Biochemist: The site on this peptidoglycan-associated lipoprotein from Alphaproteobacteria mixes nonpolar side chains, exposed backbone and charges of both signs. How does a 69-residue minibinder cover such a surface without stripping water from polar groups it cannot pair with?

The target is: MVSTKSVAKFAVMALVMASMAACTSKPKPVIEPTPAPAPEPAPQPVPQPPVAEAPLPGIVPGSQQDFVVNVGDRVYFDTDSSDIRSDAQGILAAQAAWLVRYPQVNIRIEGNADERGTREYNFALGARRAQAVSDFLAGKGVAASRISTISYGKESPIDNGSGEDAWAKNRNAHTTLTSGAQ

The starting binder is: MLEKILKAVEENDYKKFMEYAEKYAKKYERGRELIEQMLRLVKFNGGKPLSERDREIFIKMLEMLLEEQ

Modelled complex:
């Protein structure tokens, strides 16, 4: 008779698994203190309040930390490729949305390659990766005047090891905020 | 020609850098893509001197090209 939603609400009561003790639903205790008290006291919370929770430490919107933590500042590439992978497209779309939201922020895209190949080849590959990201962001509405690019080739590896685990990390483009962030 | 470009970067003289780098990119194939990348960044800067980090990277690229001559 009742919808599943209603059941869900009743299940809330059921979650009172500890219930056994409270089952009489203690018409009694439940009836009165329920309210109460427990609420009132009991354990104080965790930080609460919108205000009290304040904290401060939260990440400041529009800041560099906000960008790094909430959006993501790196995307990765396959070997010898500067094509934007499908997993990178979502991250770059989020970067673009963030940059549109904070239009005073300027960025630089730093392109990187893994250790294989000559320095010259890898500088060129990094440049193509940075440009691909720049073009993607511009296509999502970030003014090109806000975007610069540079390649580090293989000179700035995240992981100095050899082998695919290291190389995959080193094939990346890093979006850095150059000005305008909080 | 690469040494002239390197000296211009070391002196933070972007006008000389652009002049020499454009001539180099038209005449020489070796490293052309890298030299053109440098030109694009300098033009993006609106002709202002390079930052210290950018100068360091440009110097590394140019030294690499010089070593491979």
């Amino acid at each position: 008779m009742v919808s599943t939603k209603s059941v869900a609400k009743f299940a809330v009561m059921a979650l009172v698994m500890a219930s056994m003790a409270a089952c009489t639903s203690k018409p009694k205790p439940v009836i009165e203190p329920t309210p109460a008290p427990a609420p009132e006291p009991a354990p104080q919370p965790v930080p609460q309040p919108p205000v009290a929770e304040a904290p401060l430490p939260g990440i400041v919107p529009g800041s560099q930390q906000d960008f790094v933590v909430n959006v993501g500042d790196r995307v990765y590439f396959d070997t010898d490729s500067s094509d934007i992978r499908s997993d990178a497209q979502g991250i770059l779309a989020a970067q673009a949305a963030w940059l549109v939201r904070y239009p005073q922020v300027n960025i630089r895209i730093e392109g990187n390659a893994d250790e294989r190949g000559t320095r010259e080849y890898n500088f060129a590959l990094g440049a193509r990766r940075a440009q691909a990201v720049s073009d993607f962001l511009a296509g999502k509405g970030v003014a090109a005047s806000r975007i610069s690019t540079i390649s580090y080739g293989k000179e700035s590896p995240i992981d100095n090891g050899s082998g695919e685990d290291a190389w995959a990390k080193n094939r990346n483009a890093h979006t850095t905020l150059t000005s305008g962030a909080q | 020609m690469l040494e002239k470009i390197l000296k211009a970067v070391e002196e933070n003289d972007y006008k000389k850098f652009m002049e020499y780098a454009e001539k180099y990119a038209k005449k020489y194939e070796r490293g052309r893509e890298l030299i053109e990348q440098m030109l694009r960044l300098v033009k993006f800067n609106g002709g202002k001197p390079l930052s210290e980090r950018d100068r360091e990277i440009f110097i590394k690229m140019l030294e690499m090209l010089l070593e491979e001559q």

Structural biologist: We can follow that swap by swap, comparing each variant with the incumbent, the best design so far. Every structure and every effect on binding here comes from computation, with nothing measured at the bench.

Biochemist: Take E33W with Q37Y, both on the binder's third helix. What happens?

Structural biologist: Binder E33 starts in a salt bridge with target R128, and Q37 hydrogen-bonds to the backbone of target S151. The variant ranks better and becomes the incumbent. W33 lies against target F123 and A124 and hydrogen-bonds to E120. Y37 keeps the backbone bond while covering target A127, I150 and S151. Elsewhere, binder K60 reaches target E155, and binder L34 leaves F123. The rings probably bury more surface while still satisfying polar partners, though this comparison cannot divide the credit.

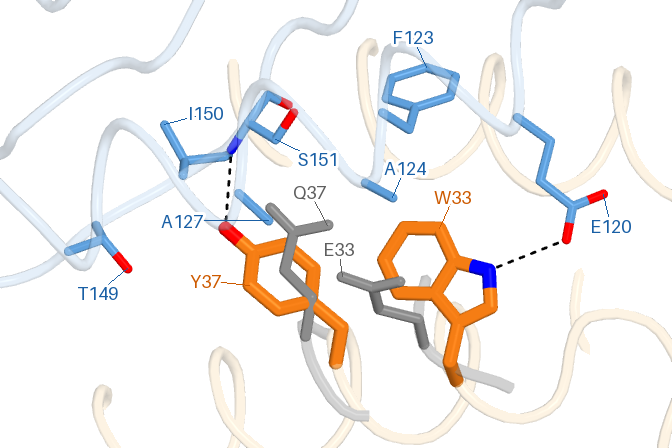
E33W and Q37Y near target E120, F123, A124, A127, I150 and S151, with old side chains gray, new ones orange and target residues blue. Throughout, dashed lines are the polar contacts of just the one model drawn; the text follows the consensus of the predictions, so the two can differ.

Biochemist: What about M61Q, on the binder's fourth helix?

Structural biologist: M61 rests on target F123. Predicted affinity falls sharply, and the variant has no reliable placement on the target. Glutamine is about as long as methionine, so the likely trouble is a polar amide where the aromatic ring favors a nonpolar neighbor.

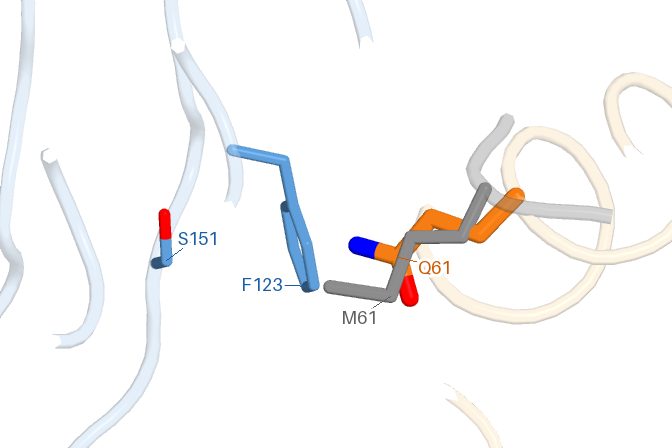
M61Q beside target F123 and S151.

Biochemist: And L41F, back on the third helix?

Structural biologist: Binder L41 touches target I150. This variant scores above the incumbent, so the swap is carried forward. F41 retains I150 and extends to target T149, suggesting that the broader side chain covers this strand more fully.

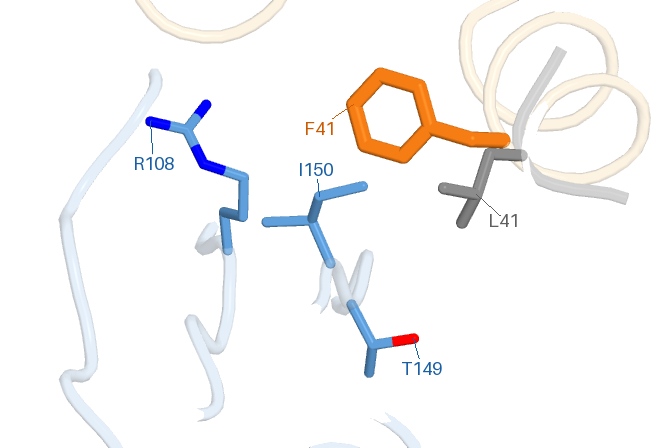
L41F with target R108, T149 and I150.

Biochemist: How does I57M fare?

Structural biologist: I57, on the binder's fourth helix, sits against target F123, Y152 and E155. The variant ranks far worse. Methionine touches the same residues, so the contacts alone don't explain it. Perhaps the branched, less flexible isoleucine fits this space at a lower cost in lost motion.

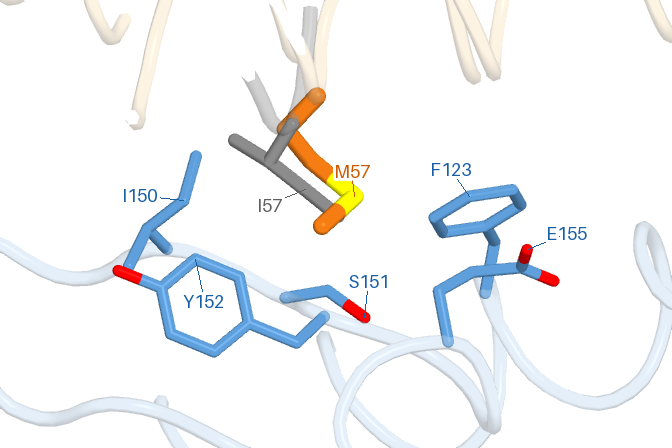
I57M among target F123, Y152 and E155.

Biochemist: What does Y37R do?

Structural biologist: Binder Y37 covers target A127, I150 and S151 and bonds to the S151 backbone. With arginine, predicted affinity drops steeply. No dependable complex emerges, so I can only infer that a flexible, charged chain is a poor substitute for a ring on this uncharged patch.

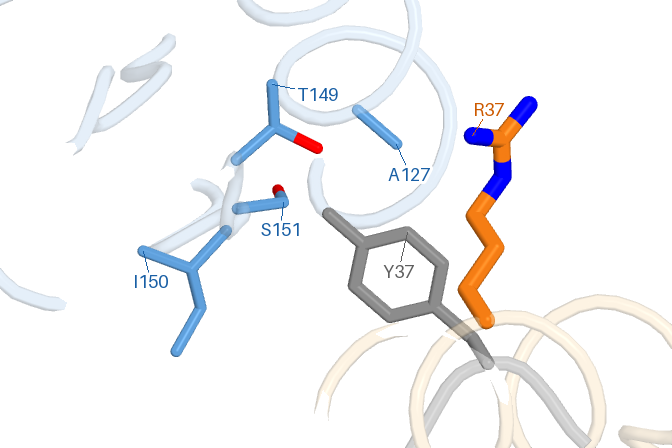
Y37R near target A127, I150 and S151.

Biochemist: Suppose R53P and F58E come together in the fourth helix.

Structural biologist: Binder R53 forms a salt bridge with target E110 and both leans on and hydrogen-bonds to Y152, though it lies near the like charge of target R108. Binder F58 only grazes target I150. The pair scores far below the incumbent, and its position on the target is uncertain. Proline removes the charge and may distort the helix, while glutamate may disturb nonpolar packing. Either or both could be responsible.

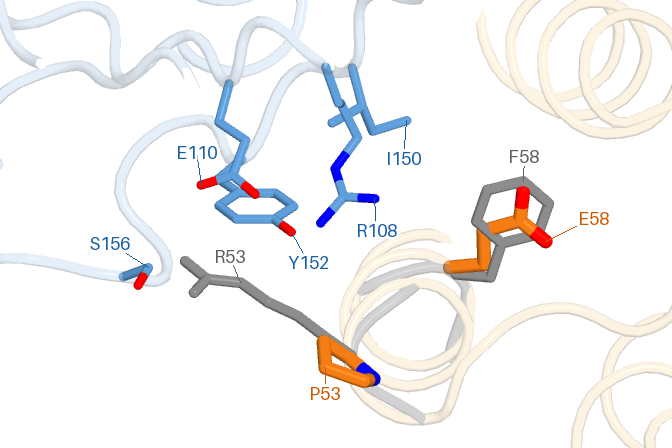
R53P and F58E laid onto the earlier design's pose, with target R108, E110, I150 and Y152.

Biochemist: What comes of I57A?

Structural biologist: That is the binder isoleucine against target F123, Y152 and E155. The variant ranks far worse, with no trustworthy arrangement to inspect. Alanine probably leaves a gap. Taken with methionine, it suggests that this position needs both bulk and a particular shape.

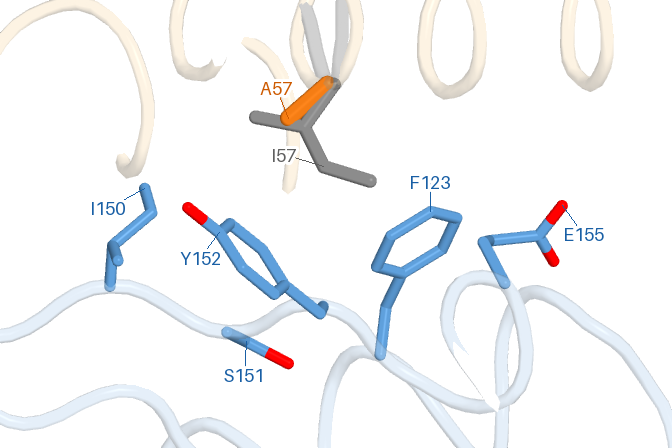
I57A laid onto the earlier design's pose, with target F123, Y152 and E155.

Biochemist: And M61Q again, now that the binder carries F41?

Structural biologist: M61 still lies on target F123. Once more predicted affinity falls a long way, and the binder's placement is unresolved. F41 apparently does nothing to relieve the need for a nonpolar side chain here.

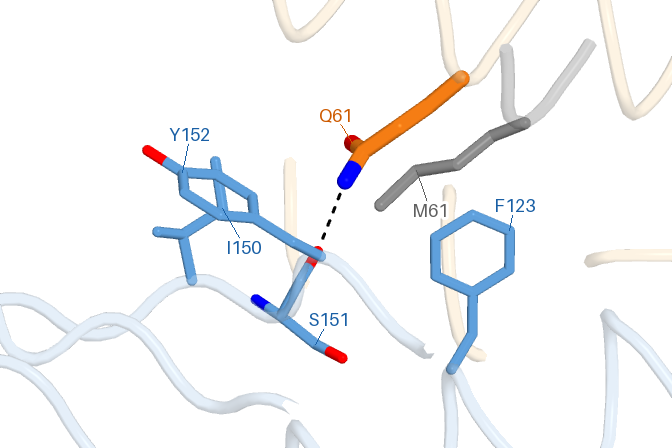
M61Q with target F123, I150, S151 and Y152.

Biochemist: How about L34Y, on the third helix?

Structural biologist: In the present incumbent, binder L34 is back in contact with target F123. Tyrosine scores far below it. Y34 lies against target E120 and hydrogen-bonds to its backbone, while binder W33 and I57 both lose F123. The larger ring seems to disrupt the packing around that phenylalanine, at a cost the new bond cannot repay.

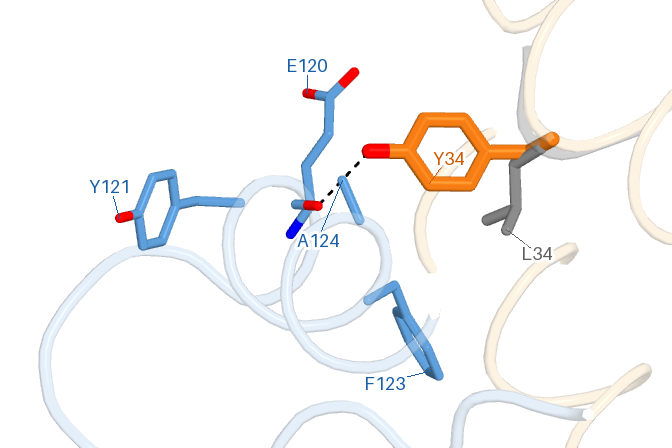
L34Y beside target E120, Y121, F123 and A124.

Biochemist: What happens with M64S, toward the end of the fourth helix?

Structural biologist: Binder M64 contacts target R119, E120 and F123. Predicted affinity rises greatly, and this variant takes over as incumbent. Serine keeps those neighbors. Binder E63 gains a salt bridge to target R119, binder E67 settles against that arginine, and binder L65 meets target E120, although F41 loses target T149. A smaller side chain plausibly lets this end of the helix sit closer, bringing its neighbors into reach.

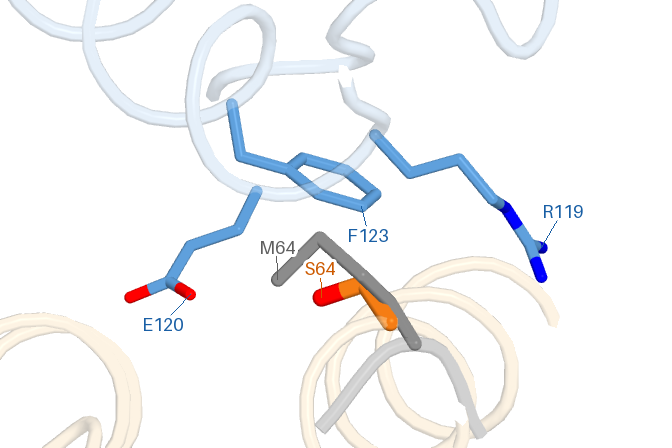
M64S with target R119, E120 and F123, the old binder laid onto the new pose.

Biochemist: Y37Q restores a starting residue. How does it compare?

Structural biologist: Binder Y37 still spans target A127, I150 and S151, with its backbone bond. The reversion ranks far worse. Glutamine keeps the bond to S151 but loses the packing. Binder W33 also loses its bond to target E120, and I57 comes away from target F123 and E155, while binder F41 and F44 pick up target R108 and R146, respectively. This isolates a contribution from Y37, whose ring probably steadies the wider interface in a way neither glutamine nor arginine can.

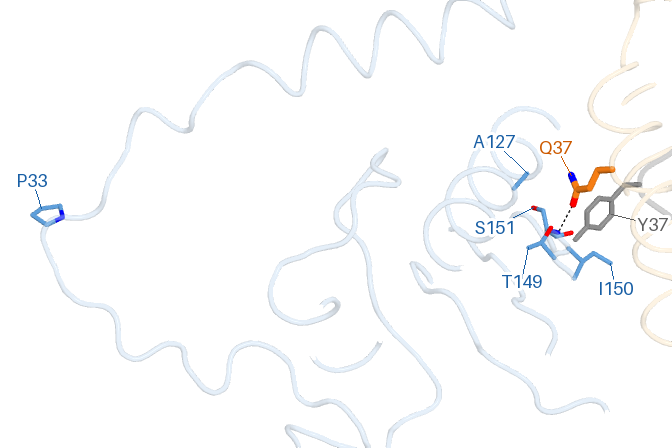
Y37Q near target A127, T149, I150 and S151.

Biochemist: And F44L?

Structural biologist: F44, on the binder's third helix, lies over target I147 and S148. The variant scores about level with the incumbent, which stays in place. Leucine makes no lasting target contact, so the ring's packing here appears to contribute little.

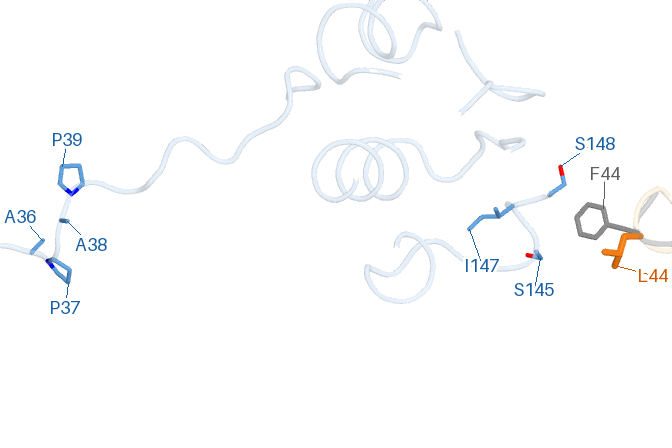
F44L with target S145, I147 and S148.

Biochemist: What about W33E combined with F44Y?

Structural biologist: Binder W33 bonds to target E120 and covers F123 and A124, while F44 has target I147 and S148. Predicted affinity falls, and the binder shifts. E33 regains its salt bridge to target R128. Y44 keeps the packing and adds hydrogen bonds to the backbone of target A144, S145 and I147. Binder Y37 gains bonds to target T149 and I150 but stops resting on S151, and binder R53 loses its bridge to E110 and its packing on Y152. The added polar contacts seem not to repay what is lost, but neither swap can be blamed alone.

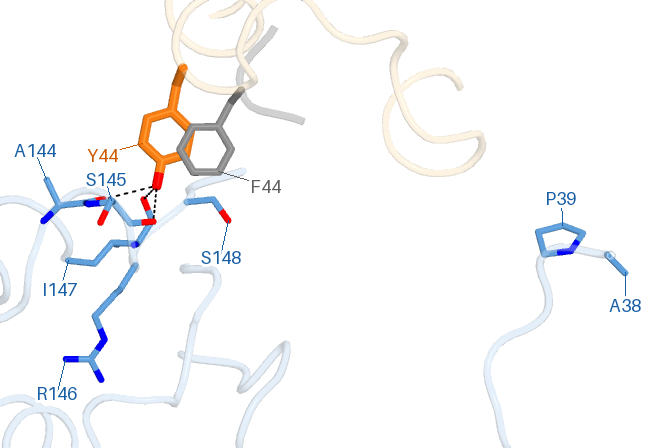
F44Y beside target A144, S145, I147 and S148.

Biochemist: K60E reverses a charge on the fourth helix. What follows?

Structural biologist: Binder K60 lies against target E155. The variant scores far below the incumbent. E60 forms a salt bridge with target R119 and touches F123, but it also remains beside E155. Repulsion between those carboxylates likely outweighs the new bridge.

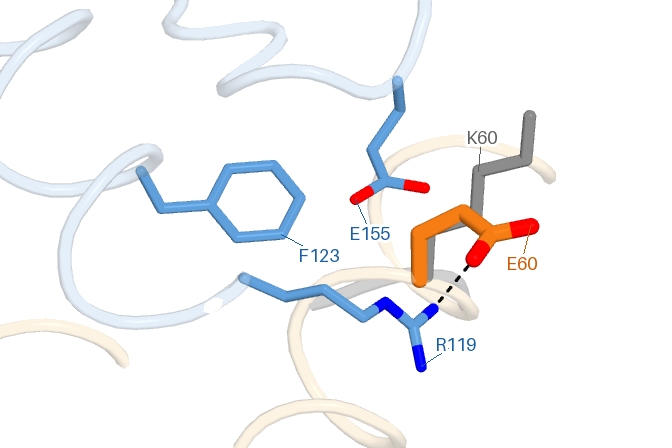
K60E among target R119, F123 and E155.

Biochemist: How does R40L fare?

Structural biologist: R40, on the binder's third helix, has no persistent contact with the target. The variant ranks worse. Leucine makes none either, but binder R53 loses its salt bridge to target E110. The effect may be indirect, and the contacts don't show how it arises.

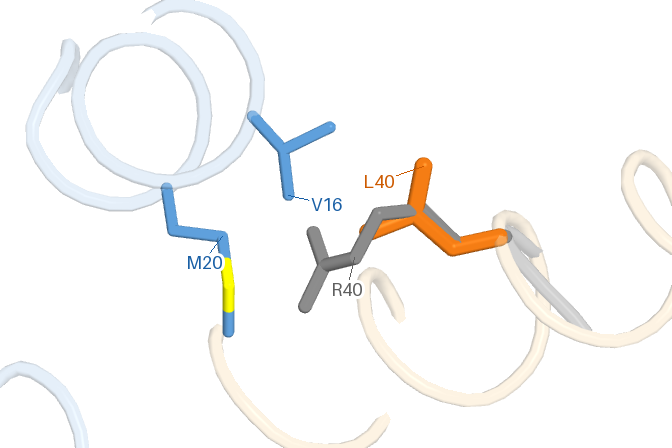
R40L with target V16 and M20, the old binder laid onto the new pose.

Biochemist: Which design comes out best overall?

Structural biologist: The one carrying E33W, Q37Y, L41F and M64S. It ranks far better than the start, and its interface is predicted with confidence.

Its sequence is: MLEKILKAVEENDYKKFMEYAEKYAKKYERGRWLIEYMLRFVKFNGGKPLSERDREIFIKMLESLLEEQ

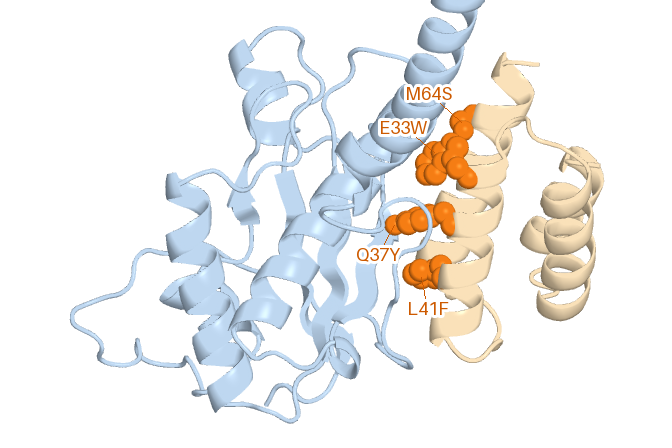
The whole final complex, with the target pale blue, the binder pale orange and side chains that differ from the start as orange spheres.

Biochemist: So what does this target want from a binder?

Structural biologist: The predictions favor closely fitted nonpolar packing over target F123, I150 and Y152. On the binder, that means tyrosine at 37, combining a ring with a backbone hydrogen bond, along with phenylalanine at 41, isoleucine at 57, methionine at 61 and leucine rather than tyrosine at 34. Tryptophan at 33 fits the pattern, although it never changes alone. Position 64 does much better with a small serine than with methionine, while 44 accepts phenylalanine or leucine.

Around that center, the favored model pairs opposite charges: binder R30 with target E120, R53 with E110, D54 with R108, and E63 and E67 with R119, though no variant isolates those bridges. The predictions also favor keeping binder K60 beside target E155, and R40 despite its lack of a steady partner. They disfavor a polar amide at 61, a smaller or more flexible side chain at 57, losing the ring at 37, an acid at 60, and new hydrogen bonds that come at the expense of the central packing.